# Nanobody substitutions at the interface with a Psychrobacter DUF3969 protein

The target is a DUF3969 domain-containing protein from Psychrobacter.

Target sequence: MNSNDMIVSTFLIGIIRLLRLGEISIDQAHFLIFCPGALSRIEENNDLKGLAPIITQALELEDILSILGIEKYQQELTQLEQILVKRLTFDGHEFL

Starting nanobody, numbered sequentially: QVQLQESGGGLVAAGGSLRLSCAASGNILSNHVMGWYRQAPGKERELVASILLRGFTYYADSVKGRFTISRDNAKNTVYLAMASLKPEDTAVYYCAAALMGRGLRRLRERQRPDYWGQGTQVTVSS

All structures and binding outcomes here were predicted by computer rather than measured.

## The CDR3 and CDR1 contacts

The first design made two CDR3 substitutions, G101Y+L104F. G101 only grazed the target's H30 and L59, while L104 lay against target D63 and I67 and hydrogen-bonded to D63 through its backbone. The pair was predicted to strengthen binding and became the current lead. Y101 rested on target H30, C35 and P36, F104 added target S66 to the leucine's contacts, and the nanobody's F56 picked up target E76. The rings probably covered more surface, though their separate contributions were unclear.

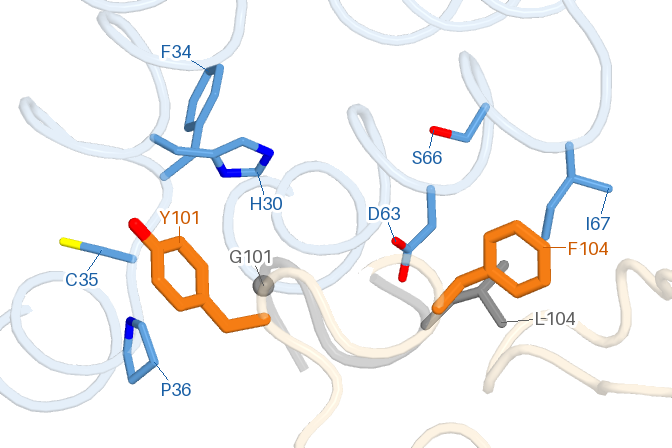
G101Y+L104F near target H30, C35, P36, D63, S66 and I67, with old side chains in gray, new ones in orange and target residues in blue. The close-ups each come from a single predicted structure, whose polar contacts are dashed; the text goes by what most predictions agree on, which may be fewer bonds.

V33T changed a CDR1 valine that just brushed target E60 and D63. It came out ahead in the prediction and was carried forward. Threonine touched the same residues just as lightly, so the contacts did not explain the gain. A hydroxyl may suit these acidic neighbors better than a methyl group of similar size.

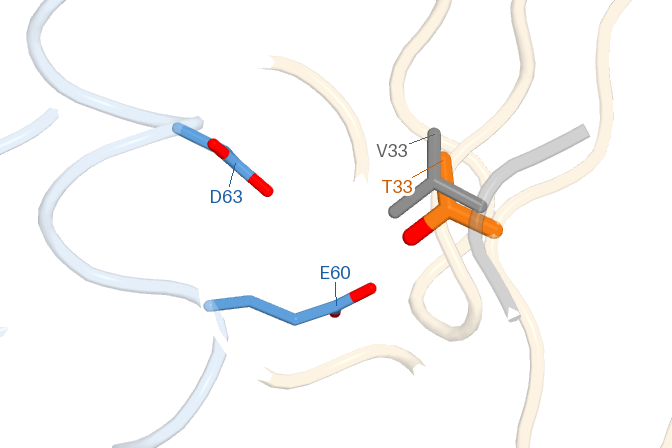
V33T beside target E60 and D63.

## Around the target's E60, E62 and D63

Next came L53F+R102K. In CDR2, L53 made a backbone hydrogen bond to target E60. In CDR3, R102 formed salt bridges with target D27 and E62, leaned on H30 and shared a backbone hydrogen bond with L59. The combination was a predicted loss. F53 kept its bond, and K102 kept the salt bridges but not the bond to L59. That missing bond or the bulkier ring at 53 could have been responsible.

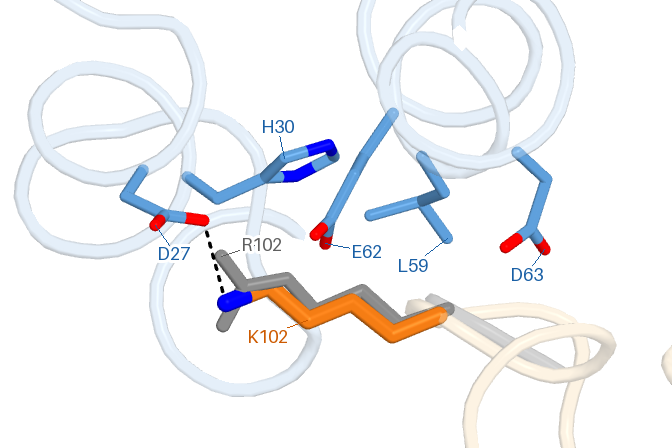
R102K with target D27, H30, L59, E62 and D63.

T33F+Y58H replaced the threonine near target E60 and D63, along with a CDR2 tyrosine resting on target I67. This design fell far behind in the prediction. The model could not place the nanobody reliably, leaving no new contacts to interpret. Phenylalanine may have crowded the acids, or histidine may have covered I67 poorly.

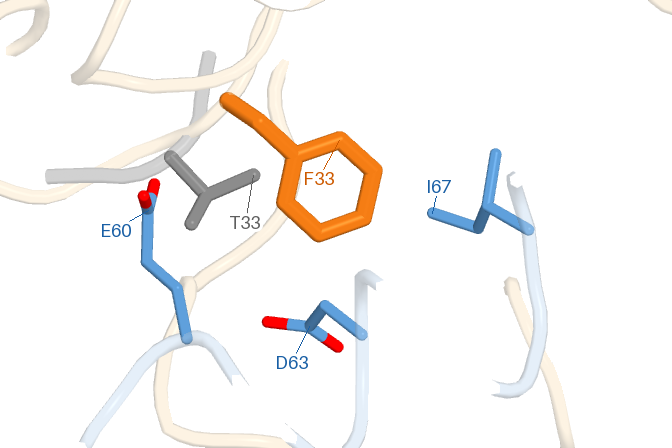
T33F with target E60, D63 and I67.

L52Y+R102H altered a CDR2 leucine lying across target E60, D63 and I67, plus the arginine that bridged to target D27 and E62. Together they were predicted to weaken binding greatly, and no dependable binding pose emerged. Tyrosine could be too large for the leucine's site, while histidine is shorter than arginine and mostly uncharged. Either might have been enough.

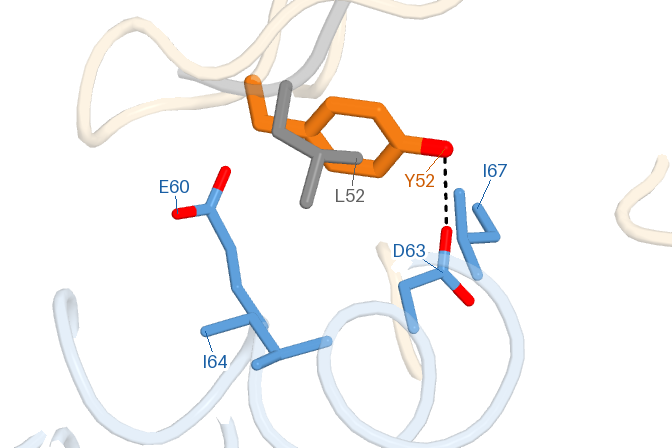
L52Y among target E60, D63, I64 and I67.

R54S removed a CDR2 arginine that touched target Q57, formed a salt bridge with E76, and hydrogen-bonded to Q79 and, through its backbone, E60. The substitution was predicted to be neutral, and the lead kept R54. Serine retained the backbone bond and added its own hydrogen bond to E60. Either this compensated for the lost contacts, or they had contributed little.

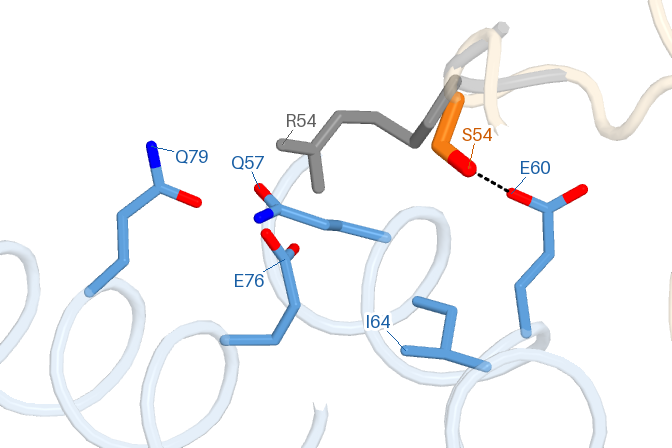
R54S with target Q57, E60, E76 and Q79.

R105N changed a CDR3 arginine with salt bridges to target D27 and E62 and a backbone hydrogen bond to D63. The result was a large predicted loss. Asparagine made no consistent contact with the target, probably because it lacked both the reach and the charge to engage those acids. Of the two arginines, R105 thus appeared much harder to spare than R54.

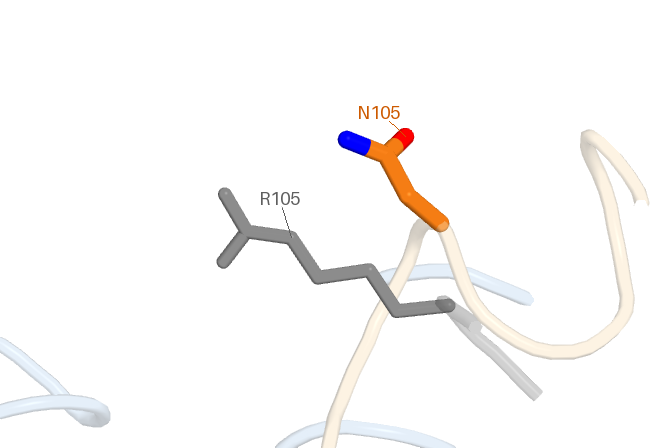
R105N, with the old binder laid onto the new pose and no target residue close enough to draw.

## The surfaces around target I67 and P36

L52M exchanged the leucine against target E60, D63 and I67 for another hydrophobic residue. It was predicted to be strongly deleterious. Methionine touched the same target residues, but the nanobody's R54 lost its backbone bond to E60. The longer, unbranched side chain may have shifted CDR2, which would make shape as important here as hydrophobicity.

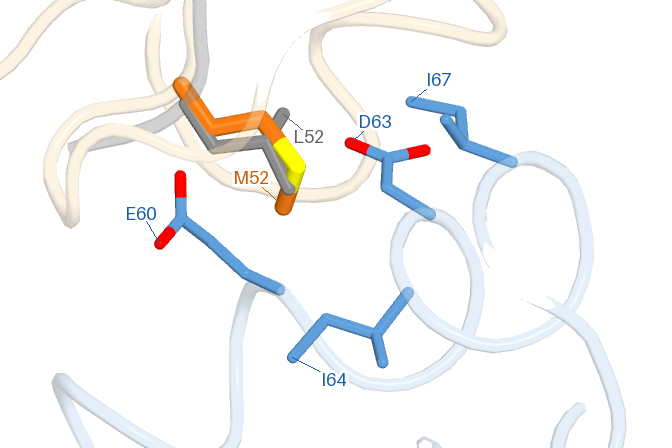
L52M among target E60, D63, I64 and I67.

In F104Q, the residue replaced was the phenylalanine that covered target D63 and I67 and bonded to D63 through its backbone. Predicted binding weakened sharply, and the model found no convincing arrangement for the complex. A polar amide was probably a poor replacement for a nonpolar surface against I67.

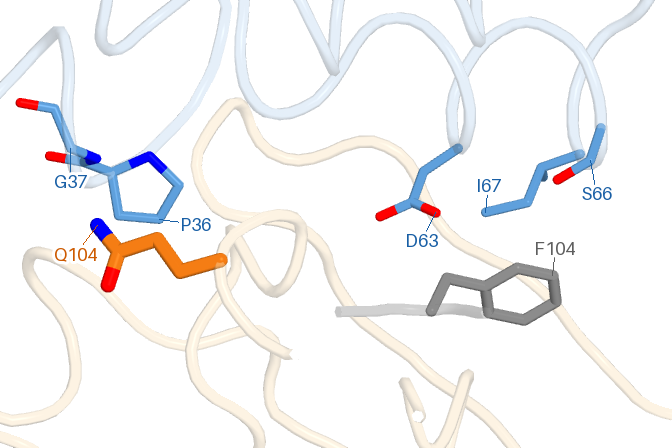
F104Q laid onto the earlier design's pose, near target D63, S66 and I67.

Y101Q put glutamine in place of the tyrosine resting on target H30, C35 and P36. This came out behind in the prediction. Q101 still reached those residues and also met target L59, but the nanobody's R102 lost contact with H30. A flat ring probably fitted this patch better and may have helped position the neighboring arginine.

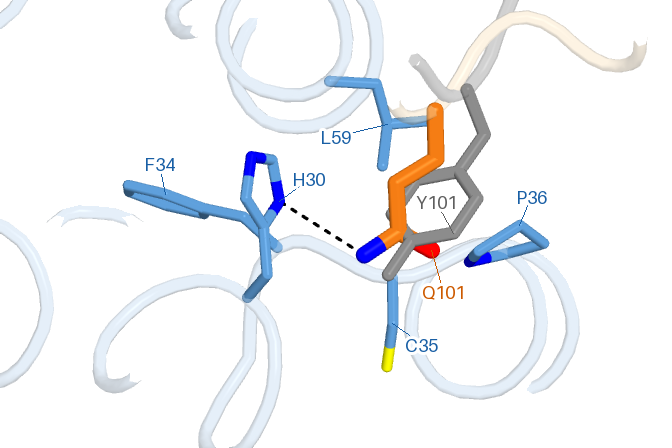
Y101Q with target H30, C35, P36 and L59.

## The loops facing target E60

L53V shortened the CDR2 residue whose backbone bonded to target E60. The substitution was predicted to be beneficial, and this design became the current lead. Valine made the same bond and nothing new, so the contacts offered no explanation. Its compact, beta-branched side chain may have steadied the loop.

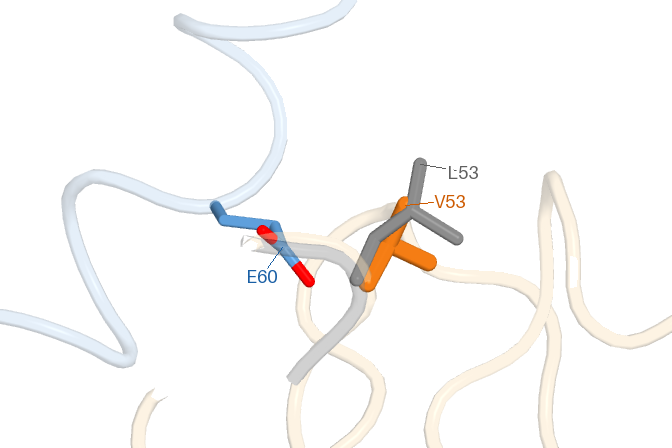
L53V beside target E60.

T33D introduced aspartate where threonine had sat at the edge of target E60 and D63. It was predicted to weaken binding severely. D33 brought a negative charge close to both acids, making repulsion the likely cause. Even a position with little direct contact could evidently matter a great deal.

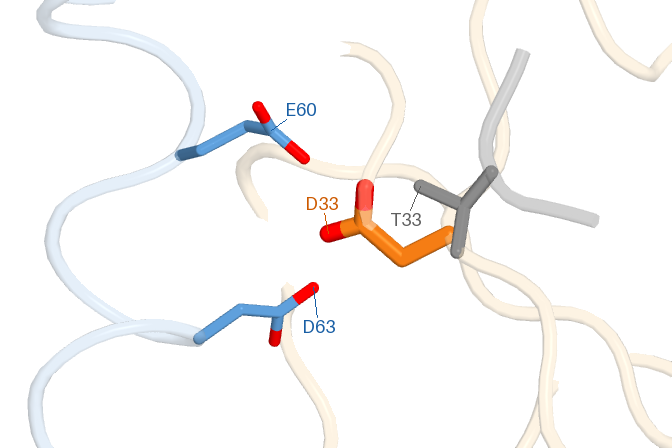
T33D beside target E60 and D63.

V53R+G103K replaced two residues that bonded through their backbones, V53 to target E60 and G103 to target D63. The design landed far behind in the prediction, with no trustworthy pose. Although positive charge might seem suited to an acidic surface, either long side chain could have disturbed a close backbone approach, and losing glycine may have strained CDR3.

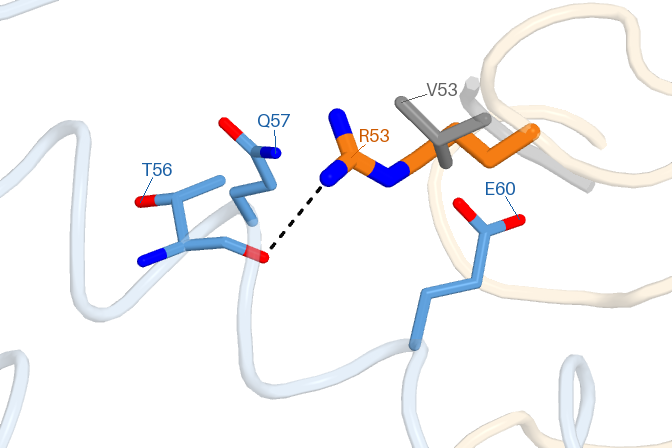
V53R near target T56, Q57 and E60.

R54Q+F104V changed the arginine contacting target Q57, E60 and E76, and the phenylalanine on target D63 and I67. The pair was predicted to be deleterious. Q54 lost the salt bridge but hydrogen-bonded to E60 and the backbone of Q57, while V104 kept the phenylalanine's partners. Since serine had been tolerated at 54, reduced coverage by the small valine was the likelier cause, though it was not tested alone.

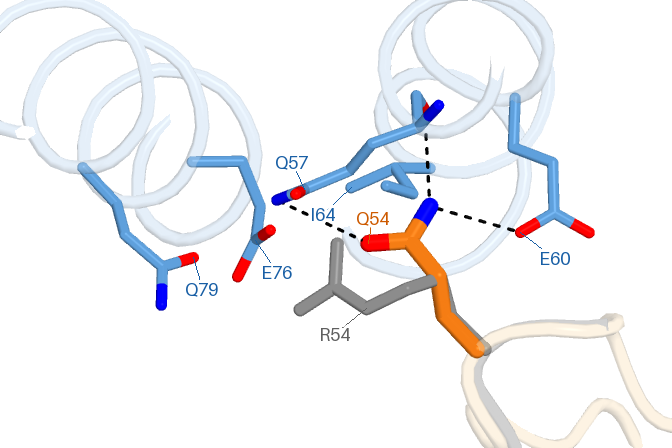
R54Q with target Q57, E60, E76 and Q79.

## The patches at target L68 and L59

F56L swapped out a CDR2 ring that spanned target I64, L68, K72 and E76. A predicted loss followed. Leucine held on to I64 and L68 but no longer reached K72 or E76, although the nanobody's F104 gained contact with target S66. This broad patch seemed to need the larger side chain.

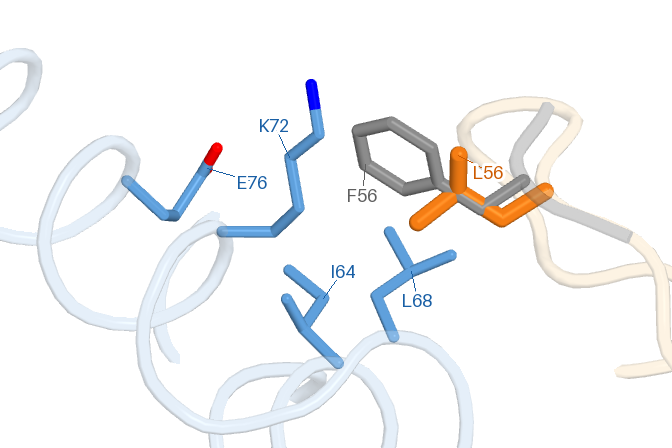
F56L against target I64, L68, K72 and E76.

M100R replaced a CDR3 methionine nestled against target T56, L59 and E60. The prediction put it far behind the lead. Arginine stayed against L59 and E60 but lost T56 and formed no salt bridge. The site probably suited an uncharged side chain better, despite the nearby acid.

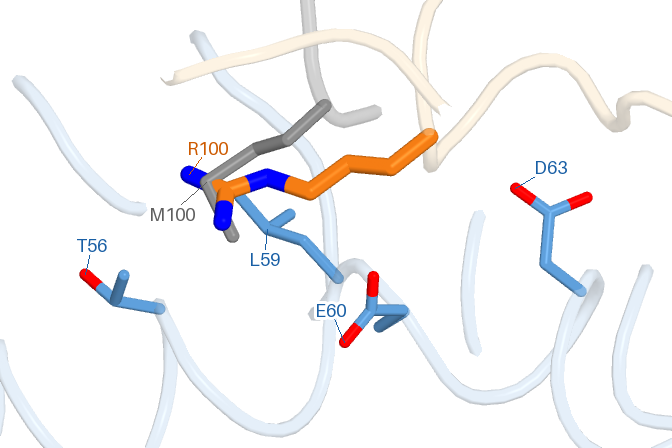
M100R with target T56, L59, E60 and D63.

M100I+Y101G changed that same methionine and reverted the tyrosine on target H30, C35 and P36 to glycine. This was predicted to weaken binding substantially. I100 kept the methionine's partners, whereas G101 only skimmed target H30 and L59. Losing the ring plausibly contributed, in line with Y101Q, but isoleucine's different shape could also have cost something.

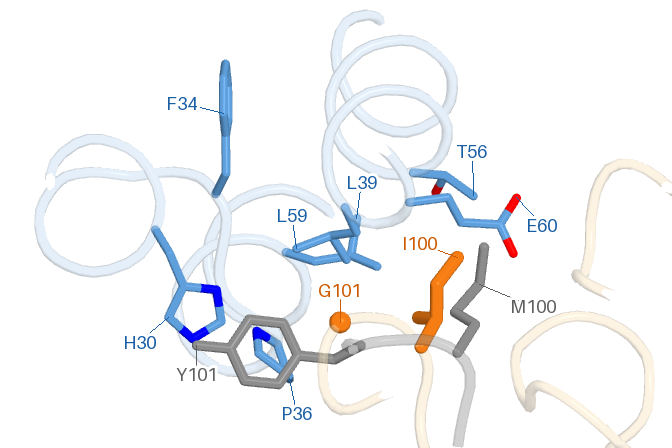
M100I+Y101G near target H30, P36, T56, L59 and E60.

## The complete interface

The best design overall carried V33T+L53V+G101Y+L104F. It came out far ahead of the starting nanobody in the prediction, with a confidently modelled interface.

Its sequence: QVQLQESGGGLVAAGGSLRLSCAASGNILSNHTMGWYRQAPGKERELVASILVRGFTYYADSVKGRFTISRDNAKNTVYLAMASLKPEDTAVYYCAAALMYRGFRRLRERQRPDYWGQGTQVTVSS

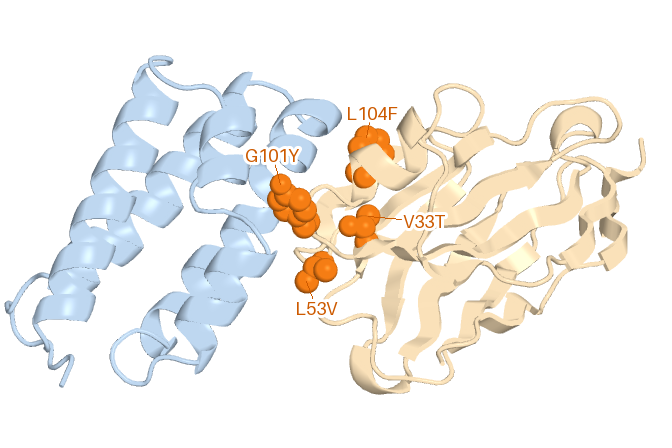
The whole final complex, with the target in pale blue, the nanobody in pale orange and side chains that differ from the start as orange spheres.

For this target, the predictions favored positive charge in specific places, with nonpolar packing around it. In CDR3, R102 and R105 paired with the target's D27 and E62. The case for keeping R105 was the clearest, since R102 was only changed alongside other residues. R54's salt bridge to target E76 appeared optional. Backbone hydrogen bonds ran from nanobody positions 53 and 54 to target E60, and from 103 through 105 to target D63.

The predictions also favored aromatic rings on the broader patches: Y101 on target H30, C35 and P36, F104 on D63 and I67, and F56 across I64, L68, K72 and E76. Leucine was preferred to methionine at 52, and methionine to arginine at 100. Compact residues did best at 33 and 53, namely threonine and valine. Y58 and G103 remained in place but were never tested alone.

The changes to avoid, according to the predictions, were negative charge at 33, a short neutral residue at 105, glutamine at 101 or 104, and a smaller side chain at 56. Adding positive charge simply because an acid lay nearby brought no predicted gain.